The starting design is a 118-residue nanobody (VHH) set against a protein of the inhibitor of vertebrate lysozyme family from unclassified Roseateles. Every structure and every effect on binding described here is computed, not measured.

Target: MNLKNCLLRALFVLACSTSLSAHADYAWDLLKRPEFKSAYLKVLGPKASQSWIAKLLGPSEQATRTTIGGEEYIFANSCKPHACDTDNLAIAFGLVSKQVFVLLHEDSGTNVLFGAPPVAVKAEIEAYYLKSFVAR

Starting binder: QVQLQESGGGLVQAGGSLRLSCAGSGRTFRRMSMAWFRQAPGKEREFVSSIDPEENGAVYRDSVKGRFTIARDNAANAVYLQMNSLKPEDTAVYYCAAYNLIRLLIYWGQGTQVTVSS

Computed backbone of the complex, before any changes:
């Protein structure tokens, strides 16, 4: 059923609401959005040659949504299978701007912040990273 | 090594003000970003405000912008959160954090309770 038909049925509206939350719930689900996939691979450049970064199929917690400056963002995390403590990343995706920002940590290097986020978005992705991989 | 100790929490009426303080120790305090987080009962810890080491990048969550002000005093090894126009929804345990994500360092304080009565 498309979104238009969901508005005609109460049960389908509830299912569409819950399905939208569930479908956007993990890092790999973001790659199903063409606008995200294109921006993501572009901002990562050469880092996208690594499969765990490009495909986002490693471990991922349920994504969250945060409003920043009036725009809704999806925050998601992922890590390298069997190396989540040393090779991991956090993603911010703006649902209006279609911009992607990534905070990437690799064991062989320091954290790198991709996409040149505005100060407010930078603070939120850092907070999200801390909760995901450093703070409990 | 950085150790953090919050103070200034308490009970206040809606519309009132509180000033939270976070006393830091250690030589690297002035090189770290500082943040306040809060956790209401039954909710996840959420970002409130942050300030970079050079005081140029103060950031606030939308719901506190214009009411809360973060400041730091590197000579005193301290960070502050001035909370004005307090609302019952601001009730939470407030945590100070110091971090350097390039070095994967984070330190948390123990938290201070803020309770806003209607």
């Amino acid at each position: 059923m498309n979104l238009k038909n969901c508005l005609l049925r109460a049960l389908f509206v509830l299912a569409c609401s819950t399905s939208l939350s569930a479908h956007a719930d993990y890092a790999w689900d973001l790659l199903k959005r063409p606008e995200f996939k294109s921006a993501y691979l572009k901002v990562l450049g050469p880092k996208a040659s690594q499969s765990w970064i490009a495909k986002l199929l490693g471990p991922s917690e349920q994504a969250t949504r945060t409003t920043i400056g009036g725009e809704e963002y999806i925050f998601a995390n992922s890590c390298k299978p069997h190396a989540c403590d040393t090779d991991n990343l956090a993603i911010a995706f703006g649902l209006v701007s279609k911009q992607v920002f990534v905070l990437l940590h690799e064991d062989s290097g320091t954290n790198v912040l991709f996409g040149a986020p505005p100060v407010a978005v930078k603070a939120e992705i850092e907070a999200y990273y801390l909760k995901s991989f450093v703070a409990r | 090594q950085v150790q953090l100790q919050e103070s200034g929490g308490g009970l206040v009426q809606a519309g009132g003000s509180l000033r939270l303080s976070c006393a830091g120790s250690g030589r690297t305090f002035r090189r770290m970003s500082m943040a306040w987080f809060r956790q209401a009962p039954g909710k996840e810890r959420e970002f409130v405000s942050s300030i970079d080491p050079e005081e140029n990048g103060a950031v606030y969550r939308d719901s506190v912008k214009g009411r809360f002000t973060i400041a730091r005093d590197n000579a005193a090894n301290a960070v502050y959160l001035q909370m004005n126009s307090l609302k019952p929804e601001d009730t939470a345990v407030y945590y100070c954090a110091a971090y350097n994500l390039i070095r994967l360092l984070i330190y948390w304080g123990q938290g201070t309770q803020v309770t806003v009565s209607s």

Numbering is sequential along each chain, without an antibody scheme. The binder lies along a helical stretch of the target. Its CDR2 residue Val59 meets target Val119, Ala120 and Ala123, while framework Phe37 and Phe47 cover target Ala127. In CDR3, Tyr99, Leu101, Leu104 and Ile106 gather around target Tyr129 and Leu130. Each trial is compared with the reference, the best design so far, and swaps always name binder positions.

In trial 1, the L104P variant is predicted to bind far more weakly than the reference. Binder Leu104 rests against target His105 and Tyr129, but the proline variant has no reliable pose. Proline restricts the backbone and removes its NH, which may distort CDR3.

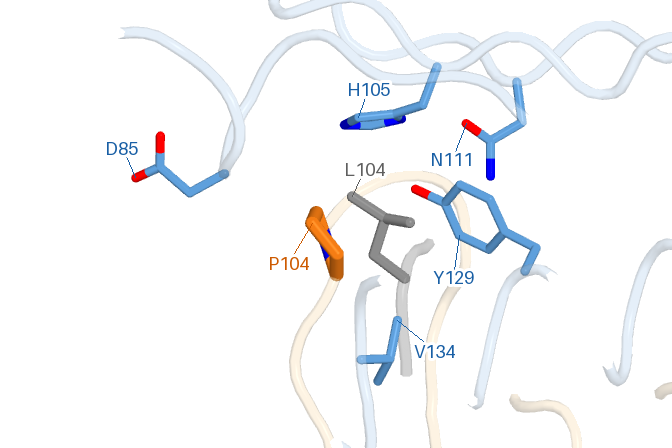
L104P near target His105 and Tyr129, with the old side chain gray, the new one orange and target residues blue. Each close-up shows one of several predicted models, with close polar atoms joined by dashes; the text counts only contacts that most of the models share.

Trial 2 makes L101D, and the binder is expected to hold the target much more loosely. Binder Leu101 nestles against target Glu126, Tyr129 and Leu130, and its backbone hydrogen-bonds to target Asn111. Aspartate leaves the placement uncertain, plausibly because it replaces a hydrophobic anchor with a negative charge beside the target's glutamate.

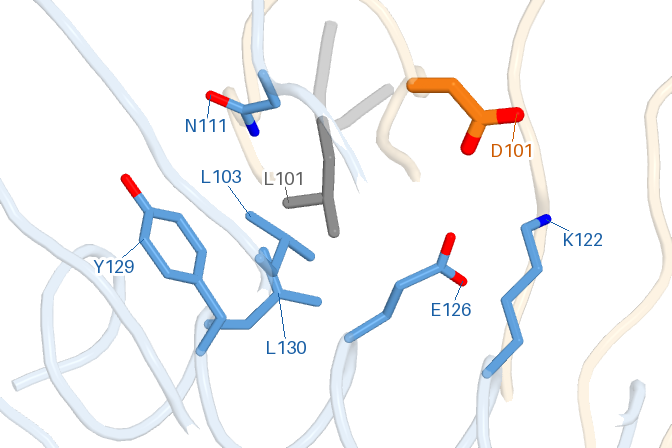
L101D among target Asn111, Glu126, Tyr129 and Leu130.

For predicted binding, L101N in trial 3 is strongly detrimental. Again no dependable pose emerges. Asparagine is neutral, so charge cannot be the whole explanation, and the site seems to need a nonpolar side chain.

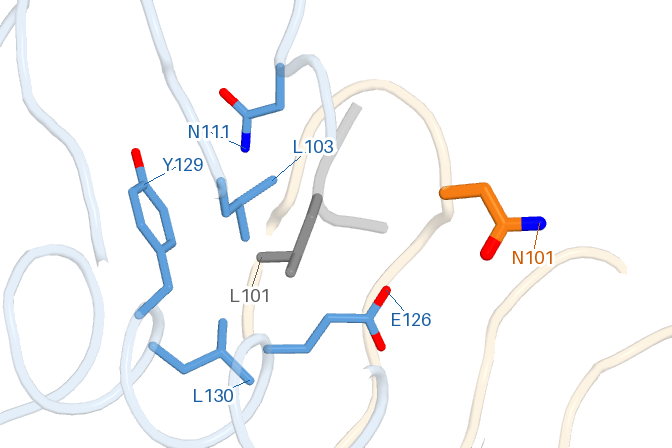
L101N overlaid on the earlier pose, near target Glu126, Tyr129 and Leu130.

When trial 4 introduces V59W+Y99K, modelled binding declines sharply. Binder Val59 lies on small target side chains, where tryptophan may be too bulky, and binder Tyr99 covers target Leu130. The variant cannot be placed with confidence, and this trial cannot separate the two swaps.

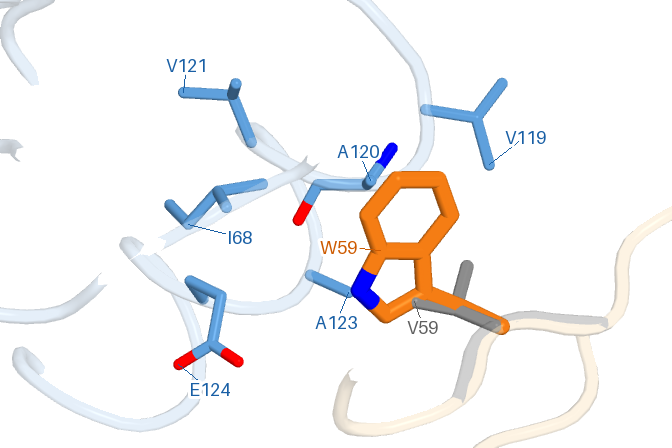
V59W overlaid on the earlier pose, near target Val119, Ala120 and Ala123.

Applied alone in trial 5, Y99K is predicted to be highly detrimental. The pose is again uncertain, probably because a flexible, charged lysine is a poor substitute for a ring against target Leu130. This swap suffices to explain trial 4, leaving the effect of Trp59 unknown.

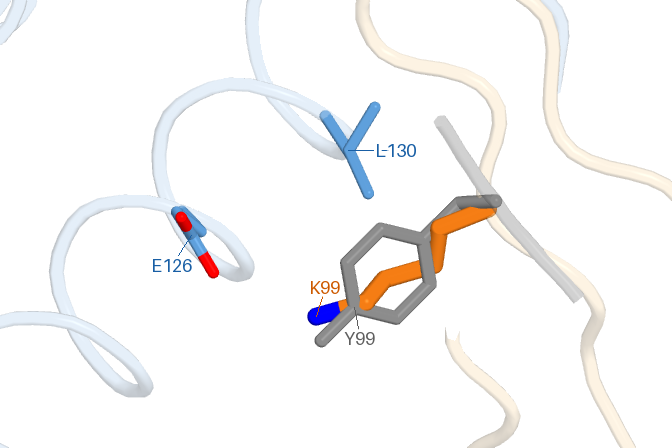
Y99K beside target Glu126 and Leu130.

In trial 6, D52S likely makes a far tighter binder, by prediction, and becomes the reference. In CDR2, Asp52 has no stable target contact, and serine only grazes target Val119, yet the whole binder shifts. Binder Glu54 reaches target Val119, Val59 reaches target Ala127, and Leu104 trades target Tyr129 for Gly109. The benefit seems indirect: removing a charge and some bulk may let the loop settle against the helix.

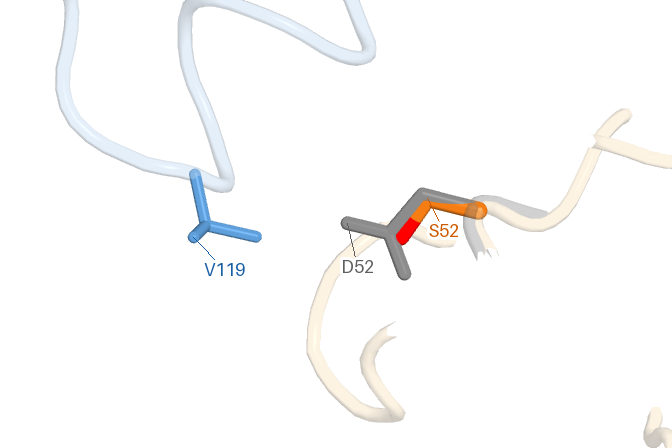
D52S near target Val119, with the old binder overlaid on the new pose.

Trial 7's G57V variant is expected to bind more strongly than the reference, and it is carried forward. Binder Gly57 only brushes target Val119 and Ala123, whereas valine sits firmly on Ala123, apparently filling space above that small side chain. Binder Glu55 also gains contact with target Val119, and framework Arg45 with target Ala135.

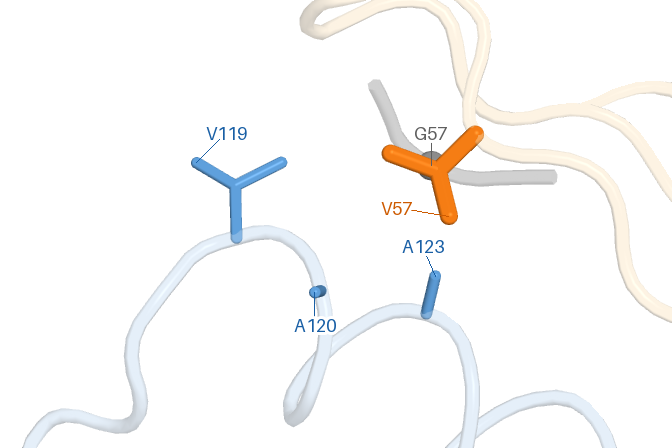
G57V facing target Val119, Ala120 and Ala123.

Trial 8 returns to L101N on the updated reference, and the modelled hold is much looser. Binder Asn101 hydrogen-bonds to target Glu126 but gives up leucine's contacts with target Tyr129 and Leu130, along with the backbone bond to Asn111. Binder Phe37 also leaves target Leu130. A new polar contact apparently cannot repay the lost hydrophobic packing.

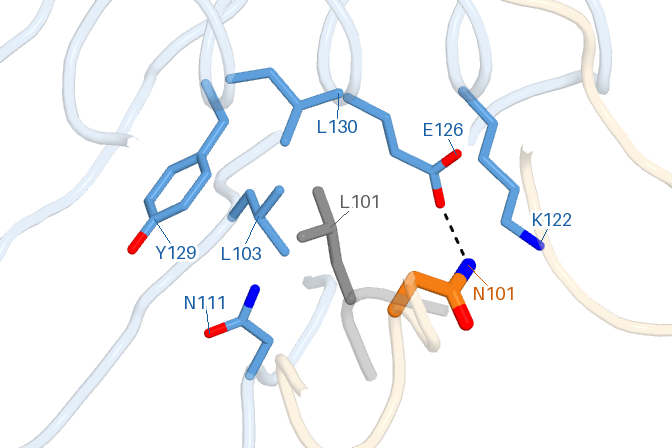
L101N among target Asn111, Glu126, Tyr129 and Leu130.

For computed binding, S33E+L101F in trial 9 is very detrimental. Binder Phe101 keeps leucine's contacts and adds target Leu103. In CDR1, Ser33 only skims target Glu126, and glutamate puts a like charge beside it. The pose shifts, breaking the salt bridge from binder Glu54 to target Lys122. Repulsion is a reasonable suspect, though neither swap is tested alone.

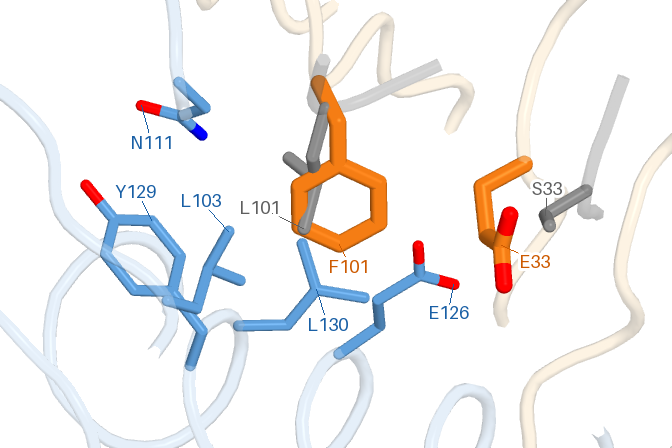
L101F and S33E near target Leu103, Glu126, Tyr129 and Leu130.

When T28G+L104F is introduced in trial 10, predicted binding improves, and both swaps join the reference. CDR1 position 28 makes no lasting target contact either way. Binder Phe104 keeps target His105 and Asn111 and exchanges Thr110 for Tyr129, while binder Leu101 gains target Leu103. These rearrangements may help, but the credit belongs to the pair.

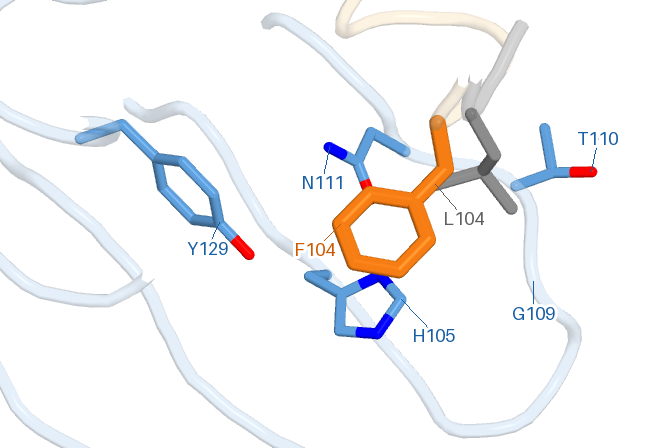
L104F near target His105, Asn111 and Tyr129.

Applied to this binder in trial 11, S33R is predicted to be severely detrimental. Unlike the small serine, arginine forms a salt bridge with target Glu126, but it also presses against the positive target Lys122. Binder Leu101 loses target Leu103, and framework Glu44 loses target Arg136. With opposite charges so close together on the target, a large charged residue of either sign may fit poorly here.

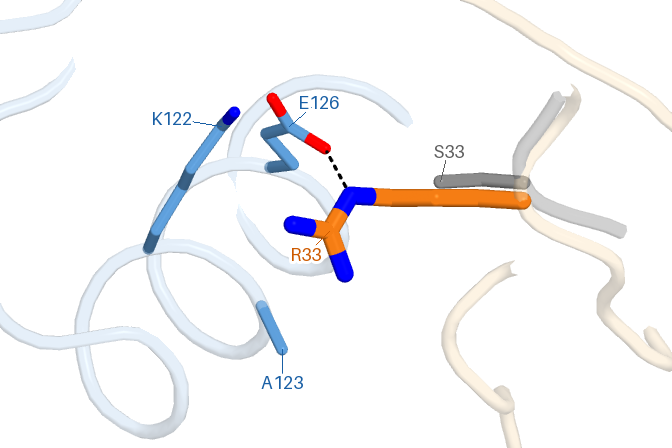
S33R beside target Lys122, Ala123 and Glu126.

In trial 12, V59H+I106L is expected to make a far looser binder. In the reference, Val59 sits on target Ala123, Glu124 and Ala127, and Ile106 on target Val134. Both swaps replace beta-branched side chains and may disturb a close fit, but the variant has no trustworthy pose to show which matters.

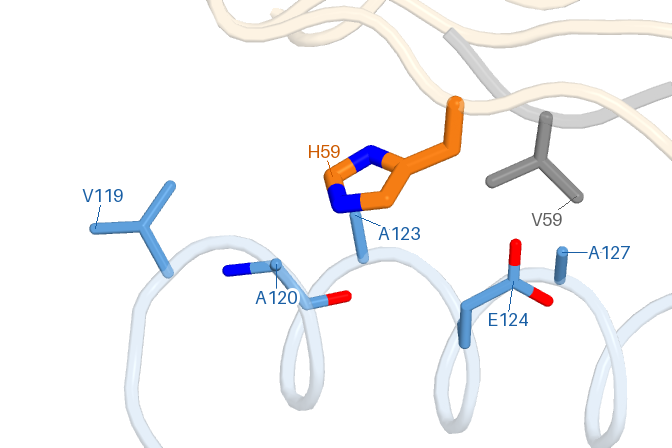
V59H facing target Ala123, Glu124 and Ala127.

Trial 13's P53V+Y99F+I102L+F104G variant is predicted to bind more strongly and becomes the reference. CDR2 position 53 has no consistent target contact before or after. Binder Phe99 keeps target Leu130 and adds Glu126. Binder Ile102 shares a backbone hydrogen bond with target Asn111, whereas Leu102 lies on the target's strand residues Val112 and Leu113. Binder Gly104 surrenders the ring's contacts and only grazes target Asn111, so a large side chain is dispensable there in this setting. New hydrophobic packing may outweigh the losses, although no swap is isolated.

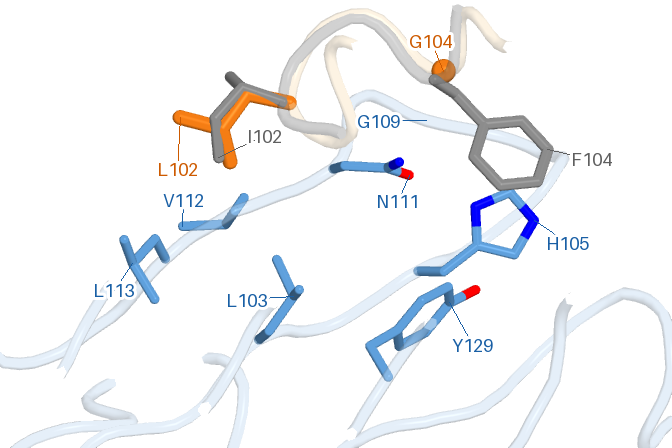
I102L and F104G near target His105, Asn111, Val112 and Leu113.

Trial 14 makes M32L+E55G+N56G+A58P, with modelled binding about equal to that of the reference, which stays. Binder positions 32, 56 and 58, in CDR1 and CDR2, have no regular target contacts in either design. Binder Gly55 gives up most of glutamate's contact with target Val119, suggesting that this contact is minor or that the other swaps compensate.

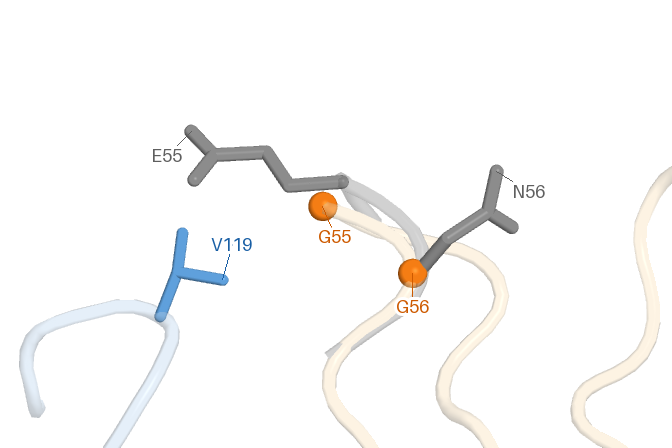
E55G and N56G near target Val119.

For predicted binding, S33N+A35F+E55G+L102I in trial 15 is strongly detrimental. Binder Ser33 and Ala35 lightly touch target Glu126 and Leu130, respectively, so larger residues may crowd the helix. The other swaps alter contacts with target Val119 and with Val112 and Leu113. No reliable pose is found, and the cause remains unresolved.

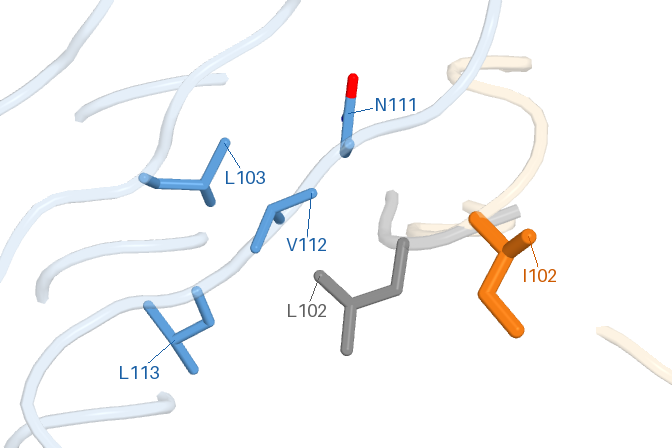
L102I near target Asn111, Val112 and Leu113.

The best design overall comes from trial 13 and carries T28G+D52S+P53V+G57V+Y99F+I102L+L104G relative to the start. It is predicted to bind far better than the starting design, with a confidently modelled interface.

Final binder: QVQLQESGGGLVQAGGSLRLSCAGSGRGFRRMSMAWFRQAPGKEREFVSSISVEENVAVYRDSVKGRFTIARDNAANAVYLQMNSLKPEDTAVYYCAAFNLLRGLIYWGQGTQVTVSS

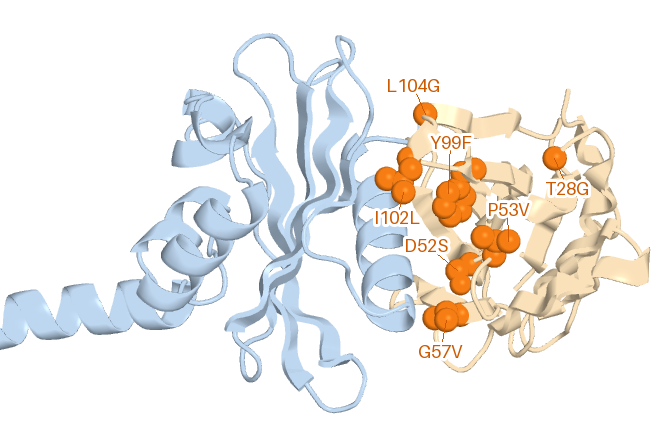
The final complex, with the target pale blue, the binder pale orange and the side chains changed from the start as orange spheres.

For this target, the predictions favor hydrophobic coverage of the helix and its neighboring strands. Binder Leu101 anchors against target Leu103, Glu126, Tyr129 and Leu130. An aromatic residue at binder position 99 and framework Phe37 and Phe47 surround target Leu130, while binder Leu102 covers target Val112 and Leu113. Compact valines at binder positions 57 and 59 suit the target's alanine-rich patch, and serine is favored over aspartate at 52. At the edges, binder Ile106 and Trp108 meet target Val134, and binder Glu54 and Glu44 pair with target Lys122 and Arg136.

The predictions disfavor aspartate or asparagine at binder position 101, lysine at 99, proline at 104 and arginine at 33. Other enlargements at 33, 35 and 59 deserve caution, though they are tried only in combinations. A new hydrogen bond or salt bridge appears to be a poor trade when it disturbs the hydrophobic core of the interface.